# Reading a minibinder's interface with a DUF2237 protein

The binder covers a surface made mostly of loops on a DUF2237 domain-containing protein from Pseudomonadota. This surface combines aromatic side chains with polar and charged ones, and the 72-residue minibinder meets it with an N-terminal loop and two helices. Every structure and binding effect here is computed, not measured.

Target: MCYEKNALNVLETKLQPCSINPLTGFYRDGYCKTFNNDVGQHIICSEMNQAFLDFSKTRGNDLITAVPEYNFRGLTPGDRWCLCADRWIEAFNNNIAPTVVLESTNIKMLEKIDFNTLKKFGIEFQNLN

Starting binder: QEYVLKSEGEQEEFESFVRQVEREYFEEYQRLRKELGDSPEGQQLDAAFIALMQFLFSNKMQEILEKRERRQ

A model of the two together, with the target as the first chain:
Amino acid sequence: MCYEKNALNVLETKLQPCSINPLTGFYRDGYCKTFNNDVGQHIICSEMNQAFLDFSKTRGNDLITAVPEYNFRGLTPGDRWCLCADRWIEAFNNNIAPTVVLESTNIKMLEKIDFNTLKKFGIEFQNLN
Amino acid sequence: QEYVLKSEGEQEEFESFVRQVEREYFEEYQRLRKELGDSPEGQQLDAAFIALMQFLFSNKMQEILEKRERRQ
Repeated sequence: MCYEKNALNVLETKLQPCSINPLTGFYRDGYCKTFNNDVGQHIICSEMNQAFLDFSKTRGNDLITAVPEYNFRGLTPGDRWCLCADRWIEAFNNNIAPTVVLESTNIKMLEKIDFNTLKKFGIEFQNLN
Repeated sequence: QEYVLKSEGEQEEFESFVRQVEREYFEEYQRLRKELGDSPEGQQLDAAFIALMQFLFSNKMQEILEKRERRQ
């Protein structure tokens, strides 16, 4: 068995869907689930903004351009997506990391960044418009 | 709104496909990746493998959801 069924989020509750439209996740099931074959660790549910999308493209991770051959329509601000952990960390180190949906972020992300730091990016704690 | 794979049958079908992909692609990827180490070719292999996996899983998920839609 290689598919994570009972994943927890960083709040230690049941991992919630990140996005069904766009359909995200390494396994394209809407969840930021991971296992051995997910070599990129697509575990952090992030809400896109234009600054991050532009930054990510300059770093070789083009999330804007559609790739119909891979059923990828490109992302726009407001879309939620399971990012590679290291890509989010790179953005964090450059002060451009996007907002995180903590309930939809795999608990394994805490192997890369402490909770108190990650919490500051959580939409659940910054839900002001 | 709901979980994408709601029935045990759909979940079993997808899990079986994941195991098939692992047997067909991941074991060979691991072998080749060890040979490449920290080289640029290793990084290119990683990117290609991720793209292939996402393509295969996206297509399989779409297939399952289309079968559900036809039953309704």

Each mutant is made from, and compared with, the working design, meaning the top-ranked sequence at that point.

## 1. Glu15Ala, Phe55Tyr

Binder Glu15, in helix 1, touches target Tyr3 and forms a salt bridge with Lys5, while Phe55, in helix 2, rests against target Glu69 and Tyr70. Predicted binding is essentially unchanged, so the working design stays. Ala15 loses both partners and Tyr55 keeps its two, suggesting that the salt bridge is dispensable here, unless the effects cancel.

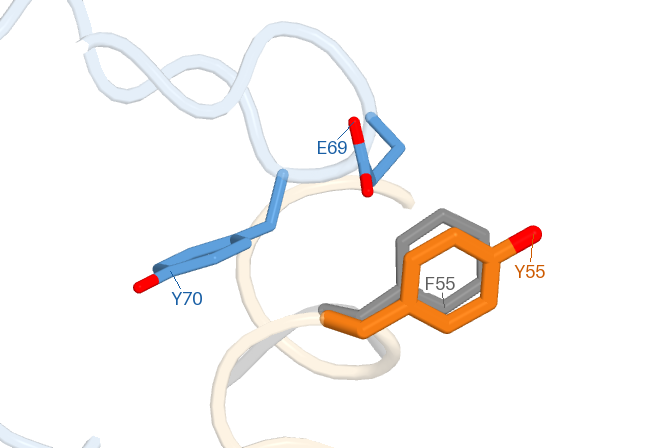
Phe55Tyr beside target Glu69 and Tyr70, with the old side chain gray, the new one orange and target residues blue. Here and below, any dashes link polar atoms that lie close in one sampled model; some don't hold up in repeat predictions, and the text doesn't count them.

## 2. Phe14Leu, Phe26Ala, Phe49Arg

Binder Phe14 contacts target Tyr3 and Tyr27, binder Phe26 meets Asn36 and Asn37, and binder Phe49 also meets Asn37. The mutant ranks far worse and is dropped. It cannot be placed reliably on the target; losing three rings at once plausibly removes too much nonpolar surface.

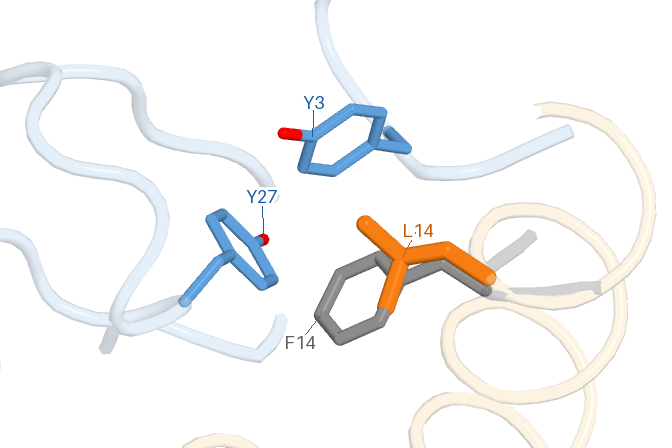
Phe14Leu, overlaid on the earlier pose, with target Tyr3 and Tyr27.

## 3. Glu2Val, Glu22Phe

Binder Glu2, in the loop, has no lasting partner, and Glu22, in helix 1, lies against target Cys2. Predicted binding is sharply reduced and the pair is discarded. The binding mode becomes uncertain. A bulky ring may fit poorly near Cys2, but Val2 could also be responsible.

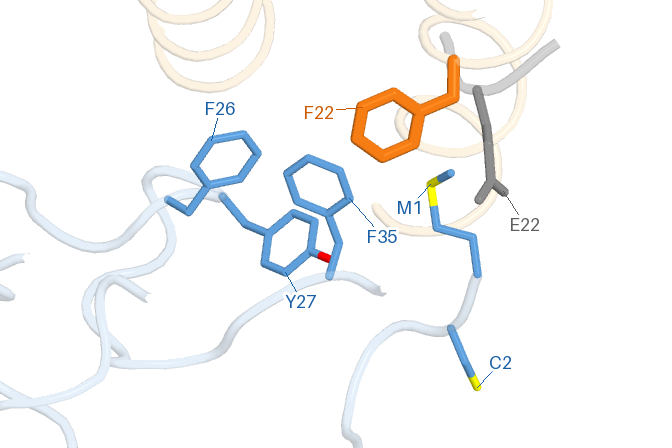
Glu22Phe with target Met1, Cys2, Phe26, Tyr27 and Phe35.

## 4. Phe14Met, Glu22Asp, Phe49Lys

These binder positions touch target Tyr3 and Tyr27, Cys2, and Asn37, respectively. The combination is predicted to be deleterious and is not kept. With no trustworthy placement, I can only suspect the two lost rings or the shorter reach of Asp22.

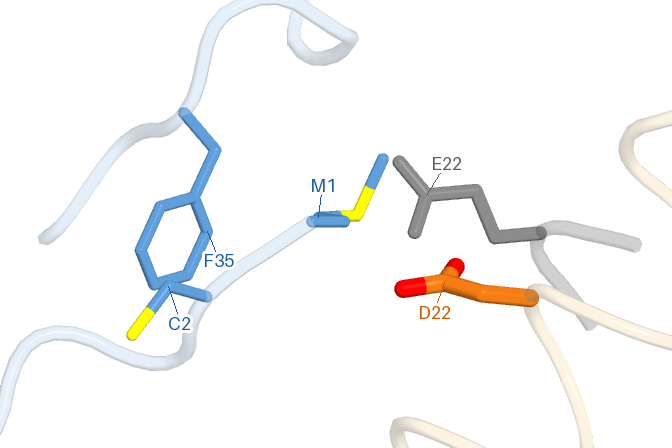
Glu22Asp near target Met1, Cys2 and Phe35.

## 5. Tyr29Arg

Binder Tyr29, in helix 1, leans on target Val39. The modelled interaction gets stronger, making this the working design. Arg29 only grazes target Asn37, but the whole binder shifts. The backbones of its Glu2 and Val4 gain hydrogen bonds to target Gln16 and Tyr31, while binder Phe14, Phe26 and Phe49 each lose a contact. The benefit probably comes from repositioning more than from arginine's own contact.

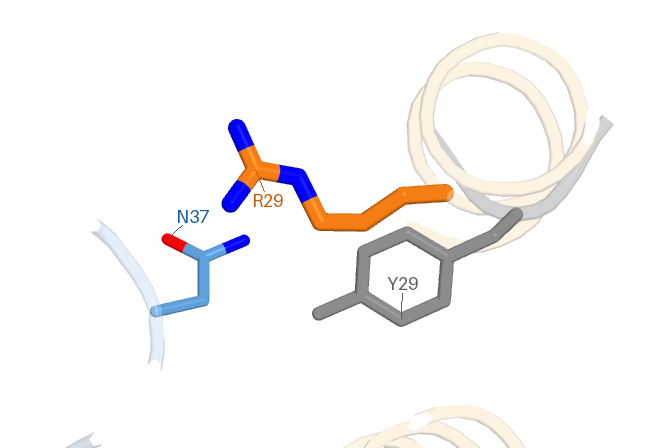
Tyr29Arg and target Asn37, with the old binder overlaid on the new pose.

## 6. Gln11Glu, Arg29Phe, Glu35Gln

Of these helix 1 residues, only Arg29 reaches the target, brushing Asn37. Predicted binding is improved, and all three replacements carry forward. Phe29 sits against Asn37, whose flat amide can suit a ring, while positions 11 and 35 stay off the interface. The binder loop trades its new hydrogen bonds for contacts with target Gln16, Pro17 and Ile20. Phe29 is the likeliest contributor, though it is not isolated here.

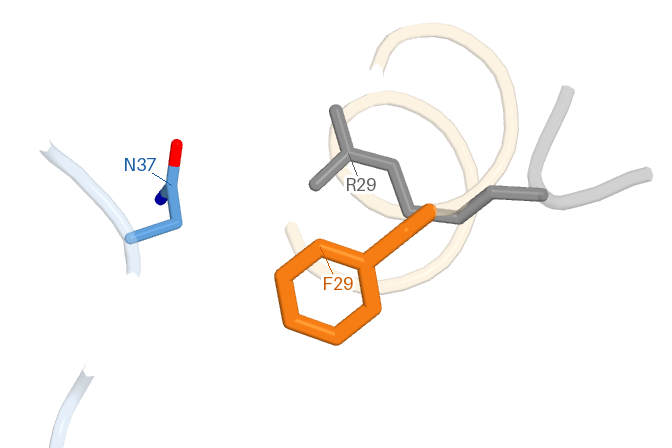
Arg29Phe next to target Asn37.

## 7. Phe29Tyr

This replacement adds a hydroxyl to the binder ring that contacts target Asn37. The modelled interaction gets much weaker, so Phe29 stays. Tyr29 returns to target Val39 and binder Phe26 to Asn36 and Asn37, while binder Glu22 loses Cys2. Tyrosine seems to favor the starting arrangement, which both arginine and phenylalanine avoid.

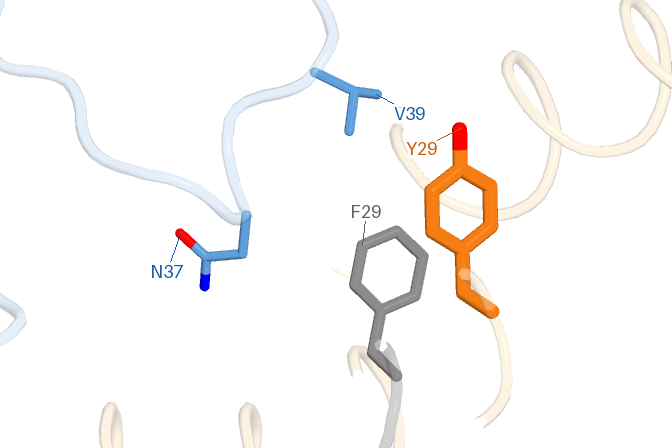
Phe29Tyr with target Asn37 and Val39.

## 8. Glu15Arg, Phe29Tyr

Binder Glu15 pairs with target Lys5, and Phe29 contacts Asn37. The mutant ranks far worse and is set aside. Arg15 puts a positive charge near Lys5, and Tyr29 again moves to Val39. Repulsion is plausible, but Tyr29 alone already causes a large predicted loss.

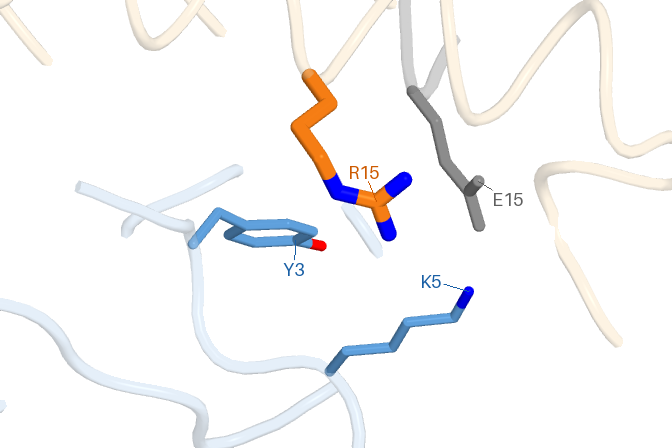
Glu15Arg beside target Tyr3 and Lys5.

## 9. Phe55Ile

Binder Phe55 now touches only target Tyr70. The replacement is predicted to be neutral and is not adopted. Ile55 keeps that contact, so this spot apparently does not require a ring.

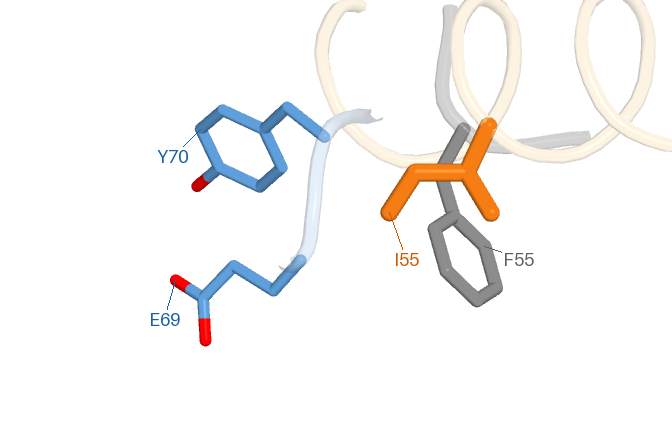
Phe55Ile near target Glu69 and Tyr70.

## 10. Gln30Leu, Ile50Tyr, Phe57Leu

Binder Gln30, in helix 1, hydrogen-bonds to target Asn37. In helix 2, Ile50 meets target Phe26 and His42, and Phe57 meets target Phe26 and Tyr27. Predicted binding is greatly reduced, and none is retained. Leu30 cannot make the hydrogen bond, Leu57 reaches only Tyr27, and Tyr50 keeps the same partners with more bulk. Any of these could contribute.

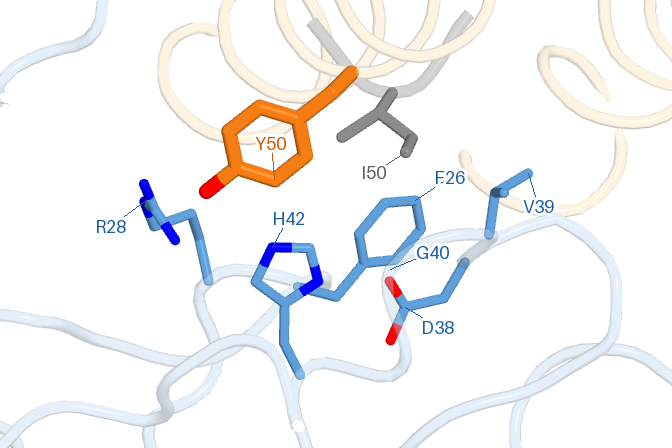
Ile50Tyr among target Phe26, Arg28, Asp38, Val39, Gly40 and His42.

## 11. Glu2Asp

Binder Glu2 lies along target Ile20. The mutant ranks about the same, leaving Glu2 in place. Asp2 preserves the contact and the charge, so the extra methylene seems unimportant.

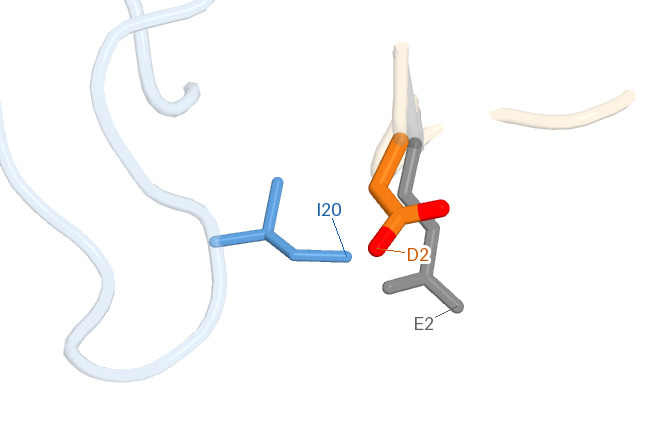
Glu2Asp against target Ile20.

## 12. Tyr3Lys, Met61Val

Binder Tyr3, in the loop, contacts target Pro17 and Tyr31, and Met61, in helix 2, contacts target Leu23 and Asp29. The pair is predicted to be beneficial and joins the working design. Lys3 only skims Pro17, Ile20 and Tyr31, and Val61 keeps just Leu23. These sparser contacts do not explain the gain.

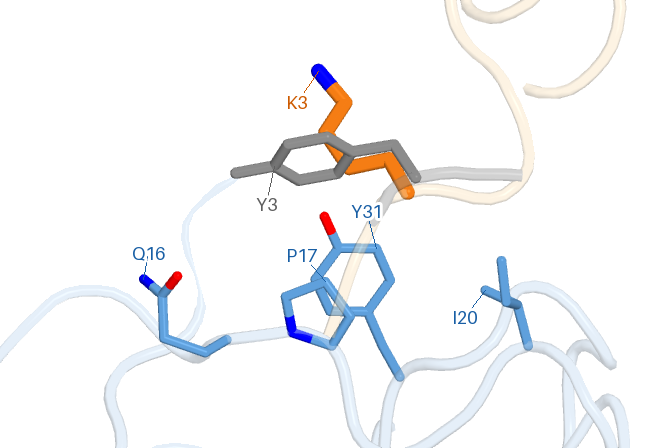
Tyr3Lys with target Gln16, Pro17, Ile20 and Tyr31.

## 13. Glu2Ala, Lys3Gln, Phe26Leu

Binder Glu2 rests on target Ile20, Lys3 has only glancing contacts, and binder Phe26 now nestles among target Cys2, Phe26 and Phe35. The modelled interaction weakens greatly, so the mutant is rejected. Ala2 and Gln3 hardly engage, Leu26 moves to target Asn37, and binder Glu22 loses a hydrogen bond to the target Tyr3 backbone. Leaving the aromatic cluster is a likely, though unisolated, cause.

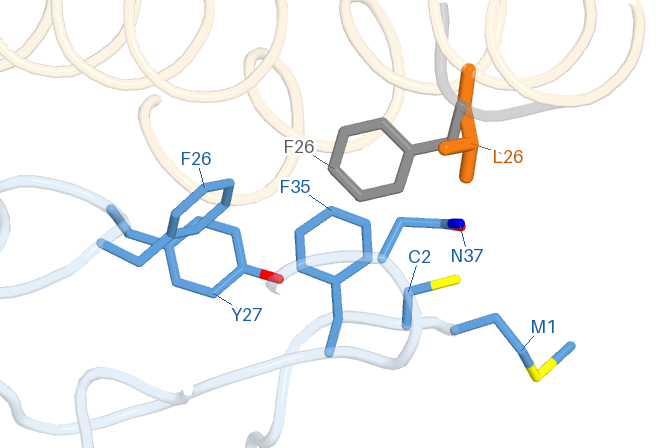
Phe26Leu with target Met1, Cys2, Phe26, Tyr27, Phe35 and Asn37.

## 14. Glu2Leu, Phe26Asp, Gln54Arg

Binder Glu2 and Phe26 have the partners just described, while Gln54, in helix 2, touches target Phe26 and hydrogen-bonds to Arg28. This mutant ranks far worse and goes no further. No dependable complex emerges. Asp26 would bring charge into a nonpolar cluster, and Arg54 would face another arginine; either could be costly.

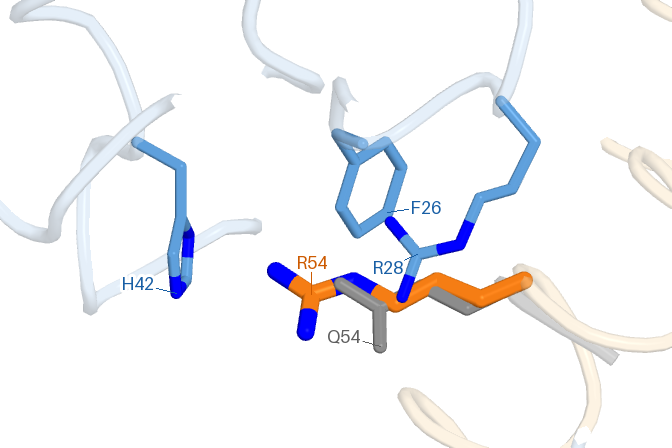
Gln54Arg near target Phe26, Arg28 and His42.

## 15. Leu5Phe, Ile50Thr

Binder Leu5, in the loop, has no regular partner, and Ile50 touches target Phe26. Predicted binding is improved, and both replacements are kept. Phe5 brushes target Asp29, Thr50 holds the Phe26 contact, and binder Gln30 regains close contact with Asn37. Threonine's smaller, more polar branch may suit this edge of the aromatic patch, but the credit cannot be divided.

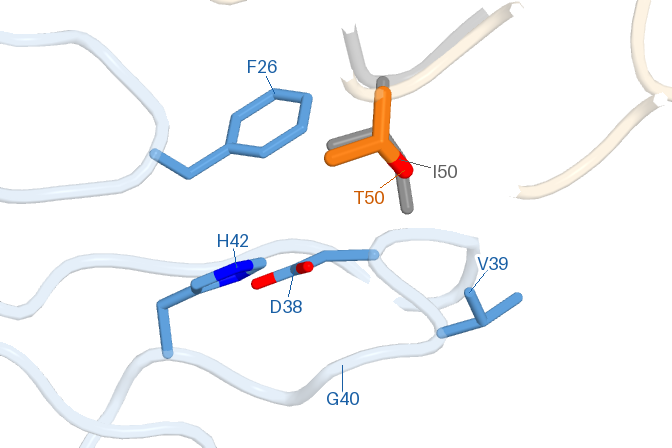
Ile50Thr among target Phe26, Asp38, Val39, Gly40 and His42.

## 16. Glu2Ser, Val4Ser, Phe49Ala

Binder Glu2 contacts target Ile20, Val4 contacts Leu23 and Asp29, and Phe49 contacts Phe35. The set is predicted to be strongly deleterious and is not taken up. Ser2 makes only faint contact, Ser4 hydrogen-bonds to the target Asp29 backbone, and Ala49 loses touch. Binder Phe26 also leaves target Phe35, and Phe29 leaves Asn37. New hydrogen bonds apparently fail to repay the lost packing.

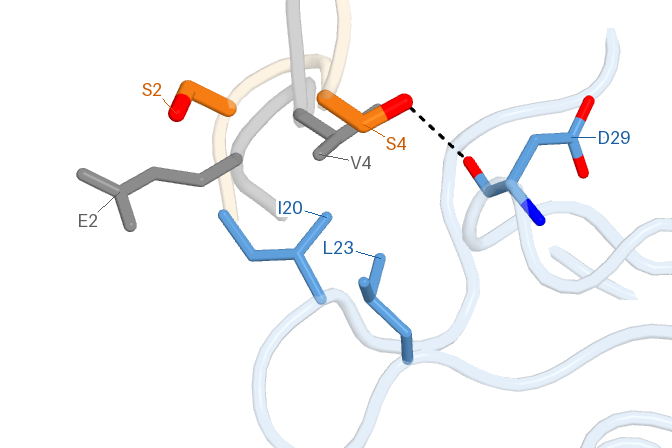
Val4Ser and Glu2Ser with target Ile20, Leu23 and Asp29.

## The resulting design and the target's preferences

Mutant 15 is the overall best, ranking far better than the start with a confidently predicted interface. It carries Tyr3Lys, Leu5Phe, Gln11Glu, Tyr29Phe, Glu35Gln, Ile50Thr and Met61Val.

Final binder: QEKVFKSEGEEEEFESFVRQVEREYFEEFQRLRKQLGDSPEGQQLDAAFTALMQFLFSNKVQEILEKRERRQ

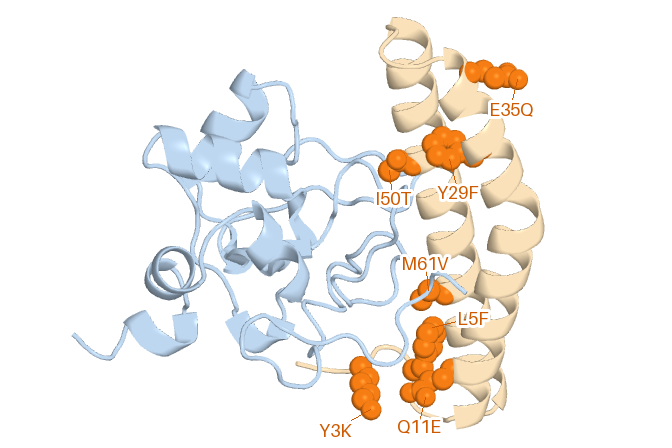
The final complex, with the target pale blue, the binder pale orange and side chains that differ from the start as orange spheres.

The predictions favor binder phenylalanines at 14, 26, 49 and 57, covering target Cys2, Phe26, Tyr27 and Phe35, though these were only replaced in combinations. The clearest single preference is phenylalanine over tyrosine at binder position 29, beside target Asn37.

Around those rings, the favored design keeps hydrogen bonds from binder Glu22 to the target Tyr3 backbone, Gln30 to Asn37, Gln54 to Arg28, and Ser58 and Asn59 to Asn71. Compact branched residues at binder positions 4 and 61 meet target Leu23, and another at 50 meets target Phe26. Binder position 2 accepts either acid, and 55 accepts an aromatic or branched side chain.

The models argue against Tyr29 and, less directly, against shrinking or charging the binder's interface rings or placing arginine opposite target Lys5 or Arg28.